# Nanobody mutations against a DUF3601 domain-containing protein

Target, a DUF3601 domain-containing protein from Alphaproteobacteria: MNQAWPATPFAHLVPERNYVVIRAFRDYDGADHPIGESWTFIGSSFLPYDDGLSLFAVIHGQRHQVRMQWRDEEQGPIIDNLSAYLQPKK

Starting nanobody (the binder), numbered sequentially along its chain: EVQLVESGGGLVQPGGSLRLSCAASGYIFGIELEGWYRQAPGKGREFVAAINDGGILYYADSVKGRFTISRDNSKNTVYLQMNSLRAEDTAVYYCAARRLSGNPRRYWGQGTQVTVSS

Computed backbone of the complex, before any changes:
């Protein structure tokens, strides 16, 4: 499958802008995103079938797909308050 | 606030048809209508059909070929045409929407009852 990821903004995240994690969180795949982690945001996608939000970013020089489920018992609280977790990097 | 109002539910015999509507009103800036979910008594809410911002259609396997989702952006309304209804389609049908800018949020309507009974 080609990795042609969409450059769709999400919340306060704008493609090609830099962000830093200011509150740690764990994504759907169990990966940790610690305070200080730097993102260059690529874009987002949403799959309604499984409430699946993907945030695409360059992290540590590599392209990543950060998956989250938009459900109260999963990553919904993180998604609903995303600016508390990711903020623009000066 | 945005408000989502579903309509078009009712009692129908197996094999019948219904058309649901969901109109968004109030503060609709940044709101994208997603589509439809349903919840039968004692069960969790399940996905039925959706249309994304690029016009791509998604259907649950259980409704493919019988249900059709459409959207009229000029009326801030999404529709679900339900044909060949079966008893297992009995549920409260909820419209969903999301705000994509600022504070992201999912919104749900109050629901409209669909009952398929002979």
């Amino acid at each position: 499958m080609n990795q042609a990821w969409p450059a769709t903004p999400f919340a306060h995240l704008v493609p090609e802008r830099n962000y830093v994690v200011i509150r740690a969180f764990r994504d759907y795949d169990g990966a940790d995103h610690p305070i200080g982690e730097s993102w260059t945001f690529i874009g987002s996608s949403f799959l309604p079938y499984d409430d699946g939000l993907s945030l695409f970013a360059v992290i540590h020089g590599q392209r990543h797909q950060v998956r989250m489920q938009w459900r109260d018992e999963e990553q919904g609280p993180i998604i609903d308050n995303l600016s508390a977790y990711l903020q623009p990097k000066k | 606030e945005v408000q989502l109002v579903e309509s078009g539910g009712g009692l129908v015999q197996p094999g019948g048809s219904l058309r649901l509507s969901c109109a968004a009103s109030g503060y609709i800036f940044g709101i994208e209508l997603e589509g439809w979910y349903r919840q039968a008594p004692g069960k969790g809410r399940e996905f039925v059909a959706a249309i994304n911002d690029g016009g791509i259609l998604y259907y649950a396997d259980s409704v493919k070929g019988r249900f059709t989702i459409s959207r009229d952006n000029s009326k801030n309304t999404v529709y679900l045409q339900m044909n060949s209804l079966r008893a297992e389609d009995t549920a409260v049908y909820y419209c969903a929407a999301r705000r994509l800018s600022g504070n992201p949020r999912r919104y749900w309507g109050q629901g409209t009852q669909v009952t398929v009974s002979s």

Nothing here is measured in a lab: structures and outcomes alike are computer predictions.

## CDR3 and the CDR2 face

Trial 1 changes the binder's L to Y at position 100, in CDR3. The variant's affinity is estimated to be close to that of the running best, the starting design. Tyrosine keeps leucine's backbone hydrogen bond with target A11 and adds contact with target F10, to no evident benefit. L100 stays.

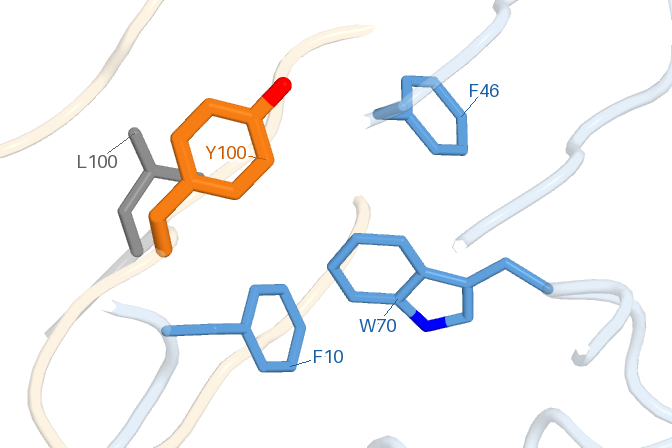
L to Y at position 100 near target F10, F46 and W70, with the old side chain gray, the new one orange and target residues blue. Throughout, dashed lines are the polar contacts of just the one model drawn; the text counts only contacts that most of the models share.

Trial 2 combines Y to F at position 58, in CDR2, with L to P at position 100. The predicted verdict is reduced binding. Y58 rests against target L47 and P48, but the variant cannot be placed reliably. Proline lacks a backbone NH and may disrupt the pairing with target A11, though neither mutation is isolated. Both are dropped.

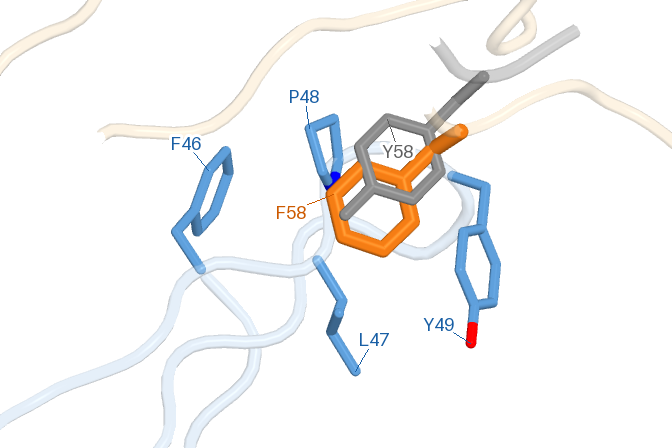
Y to F at position 58, with target F46, L47, P48 and Y49.

Trial 3 checks R to W at position 105, in CDR3, in silico; it looks like a downgrade. Arginine only grazes target W70 and D80, and the variant's placement is uncertain. Such light contacts do not explain the loss. R105 stays.

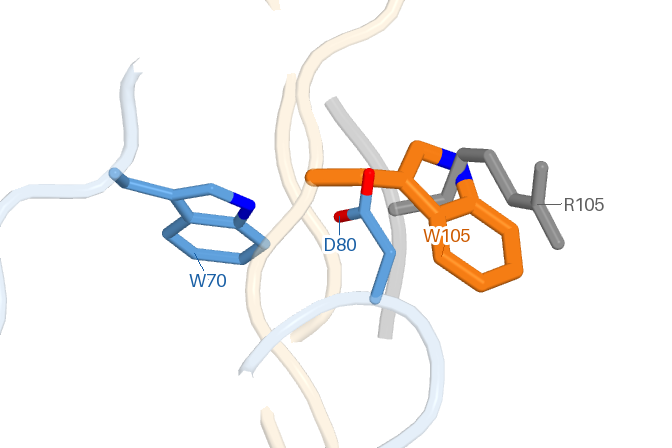
R to W at position 105, overlaid on the earlier pose, with target W70 and D80.

Trial 4 pairs A to T at position 50, in CDR2, with L to S at position 100. Affinity is estimated to be lower than that of the running best. A50 lies against target P48, and the variant has no dependable binding geometry. Branched threonine might crowd that proline, or serine might offer too little nonpolar surface. Neither is kept.

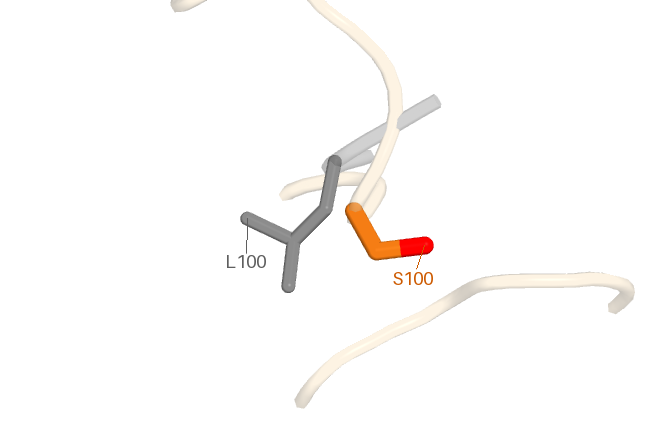
L to S at position 100, overlaid on the earlier pose, with no target residue close enough to draw.

Trial 5 makes S to Y at position 101 and N to T at position 103, both in CDR3. The predicted verdict is essentially unchanged binding. Position 101 still just brushes target A11, while 103 trades a faint contact with target S83 for one with D80. Binder E34 gains contact with target F46, but both mutated residues remain peripheral, and the starting design stands.

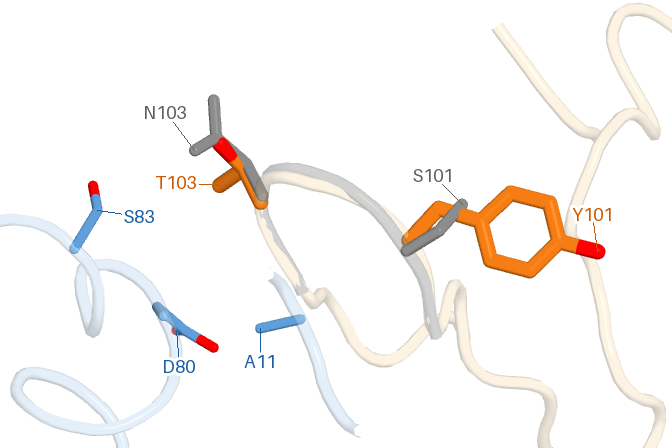
S to Y at position 101 and N to T at position 103, with target A11, D80 and S83.

## CDR3, positions 100 to 106

Trial 6 checks R to V at position 106 in silico; it looks like a step down. Arginine forms a salt bridge with target D51, hydrogen-bonds to the backbone of target W70 and lies against that residue. Short, uncharged valine cannot supply those polar interactions, which probably explains why the variant finds no reliable placement. R106 stays.

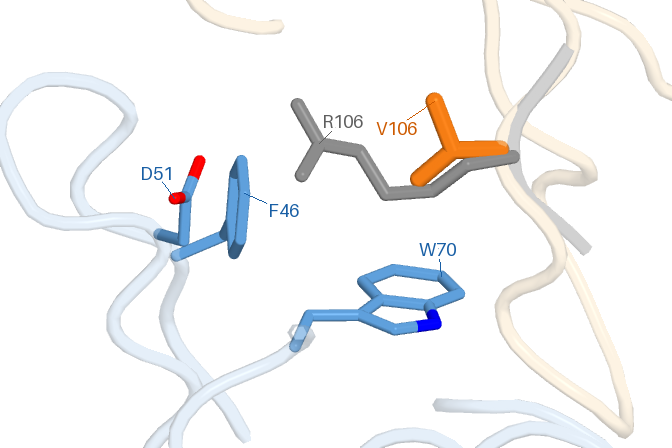
R to V at position 106, overlaid on the earlier pose, with target F46, D51 and W70.

Trial 7 changes P to H at position 104. Affinity is estimated to fall below that of the running best. Proline nestles among target F10, A11, W70 and I79, whereas the histidine variant's position is uncertain. A compact nonpolar ring that also restrains the loop seems to suit this hollow better. P104 stays.

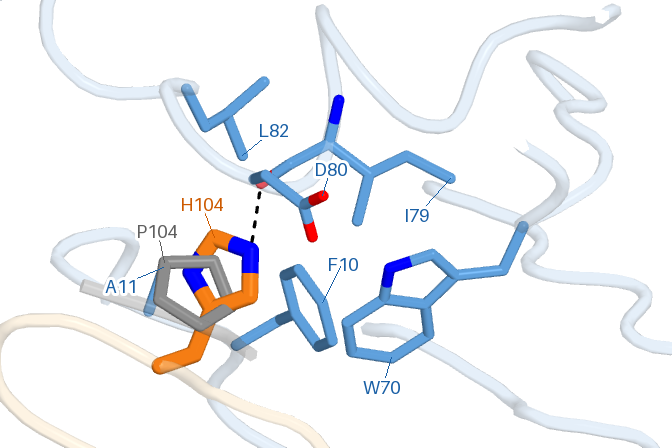
P to H at position 104, with target F10, A11, W70, I79, D80 and L82.

Trial 8 combines G to L at position 102 with R to M at position 106. The predicted verdict is reduced binding, with no trustworthy complex. G102 only skims target A11 and H12. Methionine is long like arginine but cannot form the salt bridge to target D51, a plausible cause, though leucine may also strain the loop. Both are dropped.

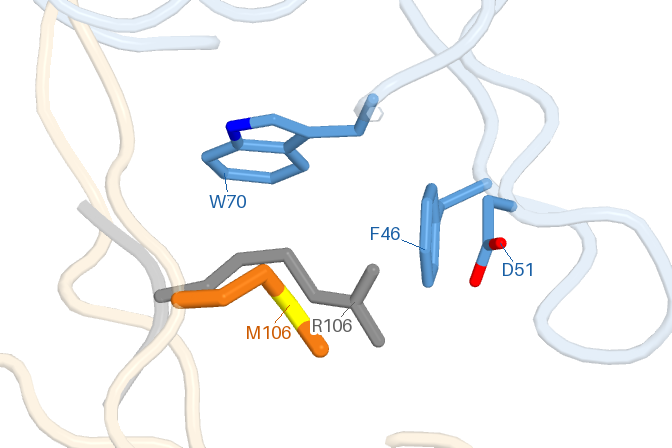
R to M at position 106, overlaid on the earlier pose, with target F46, D51 and W70.

Trial 9 checks L to F at position 100 with S to L at position 101 in silico; the pair looks like a large upgrade. F100 keeps the backbone bond with target A11 and now meets target F10, F46 and W70. L101 lies against target P9 and F10, where serine hardly reached A11. Binder G102 also gains a backbone hydrogen bond with target A11. Covering this nonpolar patch probably helps, although the credit cannot be divided. This becomes the running best.

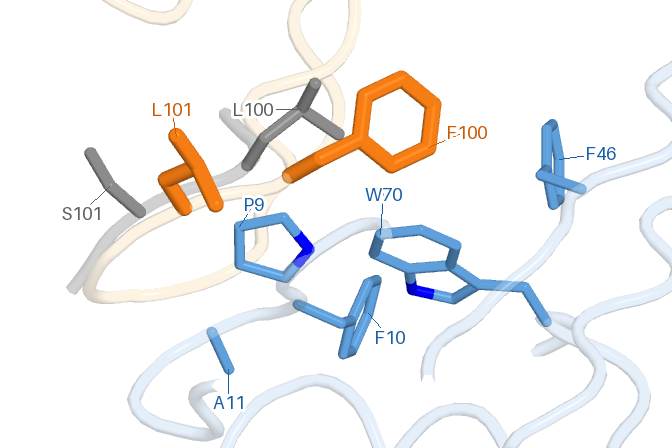
L to F at position 100 and S to L at position 101, with target P9, F10, A11, F46 and W70.

Trial 10 pairs L to M at position 101 with R to D at position 106. Affinity is estimated to be far lower than that of the running best. Leucine's contacts with target P9 and F10 and arginine's salt bridge give way to an unresolved interface. Aspartate would face the like charge of target D51, making it the likelier culprit, but methionine is not tested alone. Neither is kept.

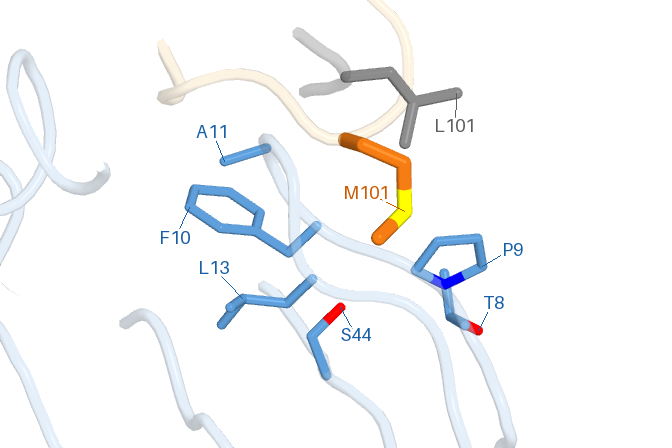
L to M at position 101, overlaid on the earlier pose, with target T8, P9, F10, A11, L13 and S44.

## CDR2 and the far side of CDR3

Trial 11 changes G to D at position 55, in CDR2. The predicted verdict is improved binding. Neither residue touches the target consistently, so the contacts do not explain the gain. D55 joins the running best.

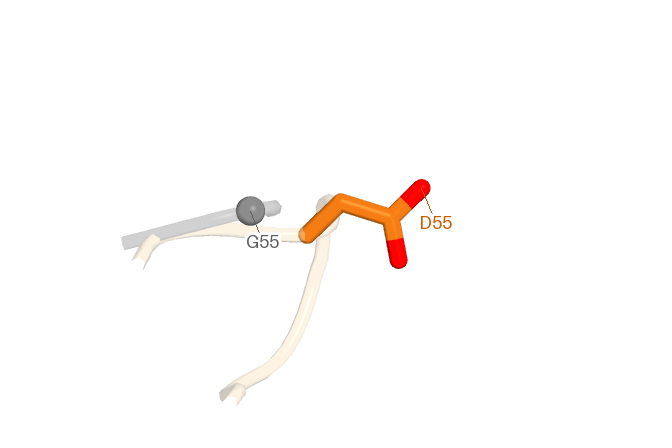
G to D at position 55, with no target residue close enough to draw.

Trial 12 checks R to E at position 106 in silico; it looks like a large downgrade, with no credible placement. Glutamate can replace neither the salt bridge to target D51 nor the hydrogen bond donated to target W70's backbone. This isolated charge reversal supports the inference that the site favors a positive side chain. R106 stays.

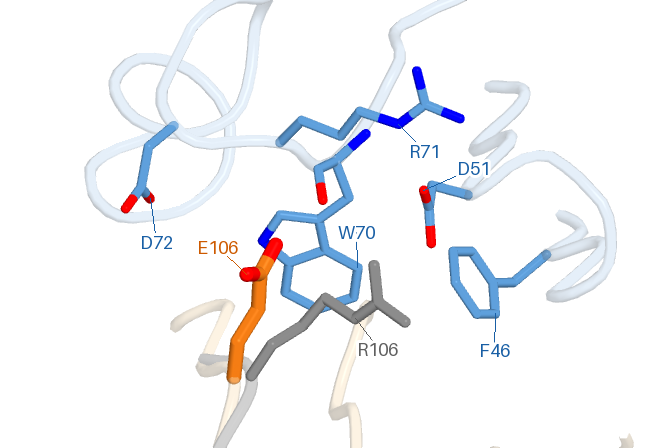
R to E at position 106, overlaid on the earlier pose, with target F46, D51, W70, R71 and D72.

Trial 13 changes P to F at position 104. Affinity is estimated to be far below that of the running best. Proline's fit against target F10, A11, W70 and I79 is replaced by an uncertain arrangement. Phenylalanine is nonpolar too, so size or loop shape probably matters here. P104 stays.

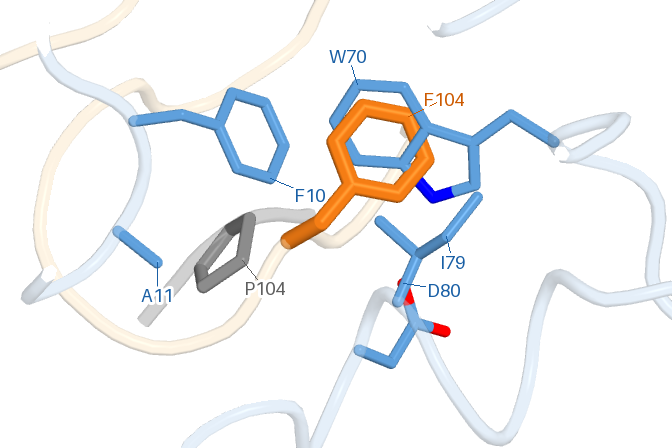
P to F at position 104, overlaid on the earlier pose, with target F10, A11, W70, I79 and D80.

Trial 14 changes Y to L at position 58. The predicted verdict is roughly unchanged binding. Both side chains rest against target P48, suggesting that this contact needs nonpolar surface but no aromatic ring. Y58 stays.

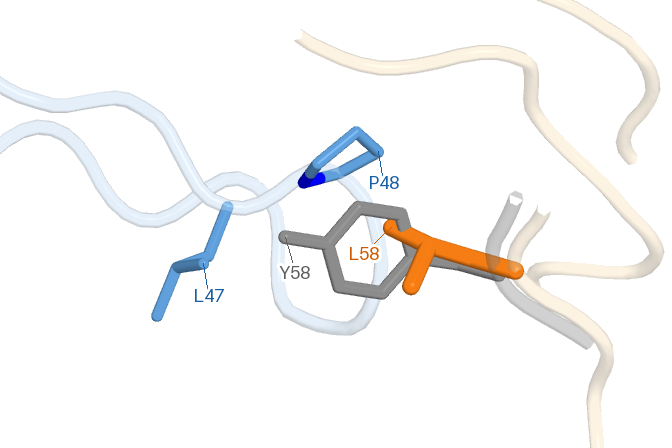
Y to L at position 58, with target L47 and P48.

## CDR1 and the middle of CDR3

Trial 15 checks E to D at position 34, in CDR1, with F to W at position 100 in silico; the pair looks like a large downgrade. E34 contacts target P48 and sits near the like-charged target D51, while shorter D34 only grazes target F46 and P48. W100 keeps target F10, F46 and the A11 backbone bond, but exchanges W70 for S45 and L53. Binder R98 gains contact with target W70. The larger ring may sit less well, though either mutation could be responsible. Both are dropped.

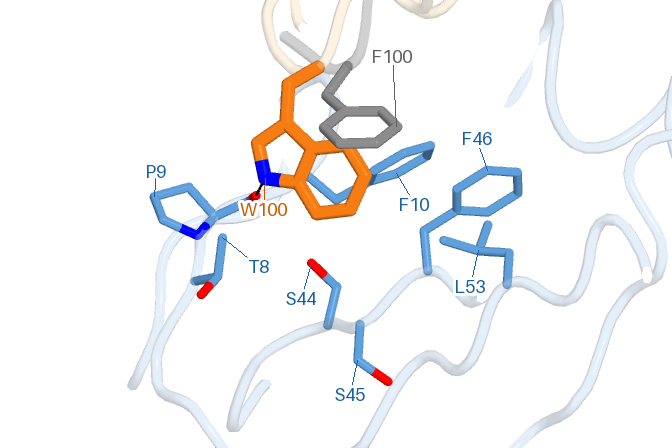
F to W at position 100, with target T8, P9, F10, S44, S45, F46 and L53.

Trial 16 combines L to M at position 33, in CDR1, with R to Y at position 98, in CDR3. Affinity is estimated to be higher than that of the running best. M33 reaches target F46 and P48, where leucine made no lasting contact. Y98 keeps arginine's contact with target F46 and adds W70, while binder E34 loses contact with target P48. Fuller coverage of the aromatic patch may explain the pair's gain. Both are carried forward.

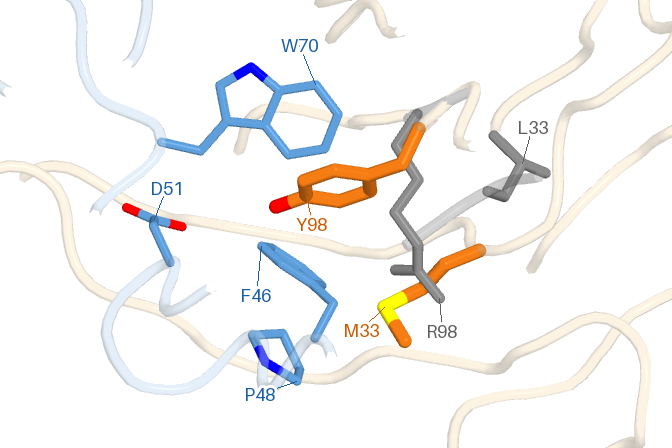
L to M at position 33 and R to Y at position 98, with target F46, P48, D51 and W70.

Trial 17 pairs F to L at position 100 with P to L at position 104. The predicted verdict is sharply reduced binding. Both leucines keep their predecessors' target partners, though binder M33 loses contact with target F46. The contacts say little about so large a drop; losing the aromatic ring or proline's rigidity may matter. Neither is kept.

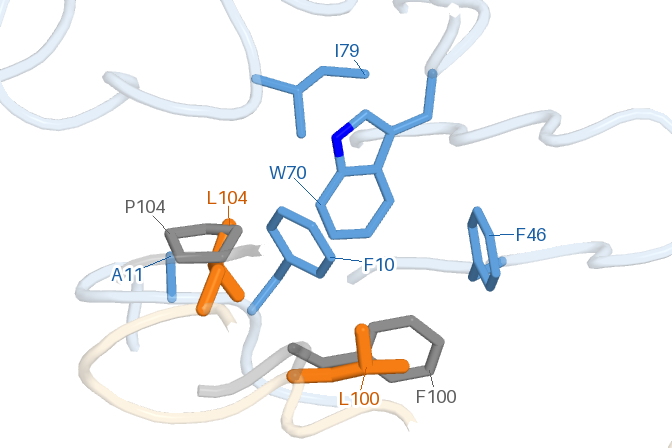
F to L at position 100 and P to L at position 104, with target F10, A11, F46, W70 and I79.

Trial 18 checks F to Y at position 100 with G to A at position 102 in silico; the pair looks like a large step down. Both backbone bonds with target A11 persist, and Y100 still meets target F10, F46 and W70. However, the binder's framework Y37 loses its hydrogen bond to the backbone of target P48. The added hydroxyl or methyl might shift the fit, but their effects are not separated. Both are dropped.

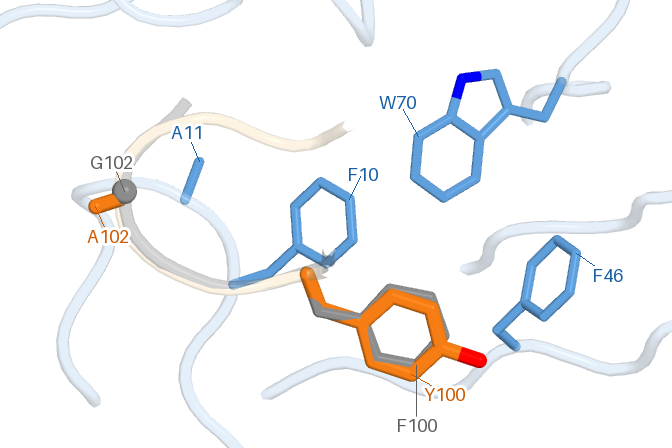
F to Y at position 100 and G to A at position 102, with target F10, A11, F46 and W70.

## What the target wants

The overall best is the trial 16 design, predicted to bind far better than the start, with a confidently modelled interface. It carries L to M at position 33, G to D at 55, R to Y at 98, L to F at 100 and S to L at 101.

Final sequence: EVQLVESGGGLVQPGGSLRLSCAASGYIFGIEMEGWYRQAPGKGREFVAAINDGDILYYADSVKGRFTISRDNSKNTVYLQMNSLRAEDTAVYYCAAYRFLGNPRRYWGQGTQVTVSS

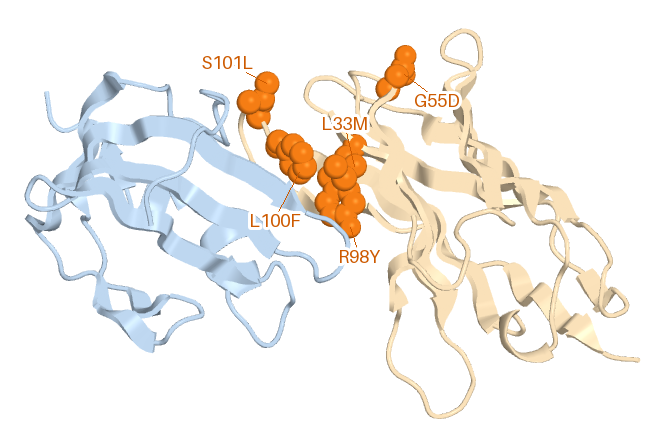
The whole final complex, with the target pale blue, the binder pale orange and side chains that differ from the start as orange spheres.

The predictions favor covering the target's aromatic F10, F46 and W70 with nonpolar surface. Binder F100 touches all three, flanked by Y98 and M33, while L101 reaches target P9. These residues arrive in pairs, so their individual worth is uncertain. The backbones of binder F100 and G102 hydrogen-bond with target A11.

Single mutations give the clearest preferences: compact proline at binder position 104, among target F10, A11, W70 and I79, and arginine at 106, for target D51 and W70. Binder R105 and D55 are also favored, for reasons the contacts leave open.

Around target P48 and Y49, the modelled interface uses binder F47, small A50 and a largely nonpolar residue at 58, either tyrosine or leucine. Binder Y37 hydrogen-bonds to target D51 and the backbone of P48.

The predictions argue against acidic or uncharged replacements at binder position 106, bulkier residues at 104 and tryptophan at 105. On the weaker evidence of paired mutations, they also favor leaving F100 and G102 as they are.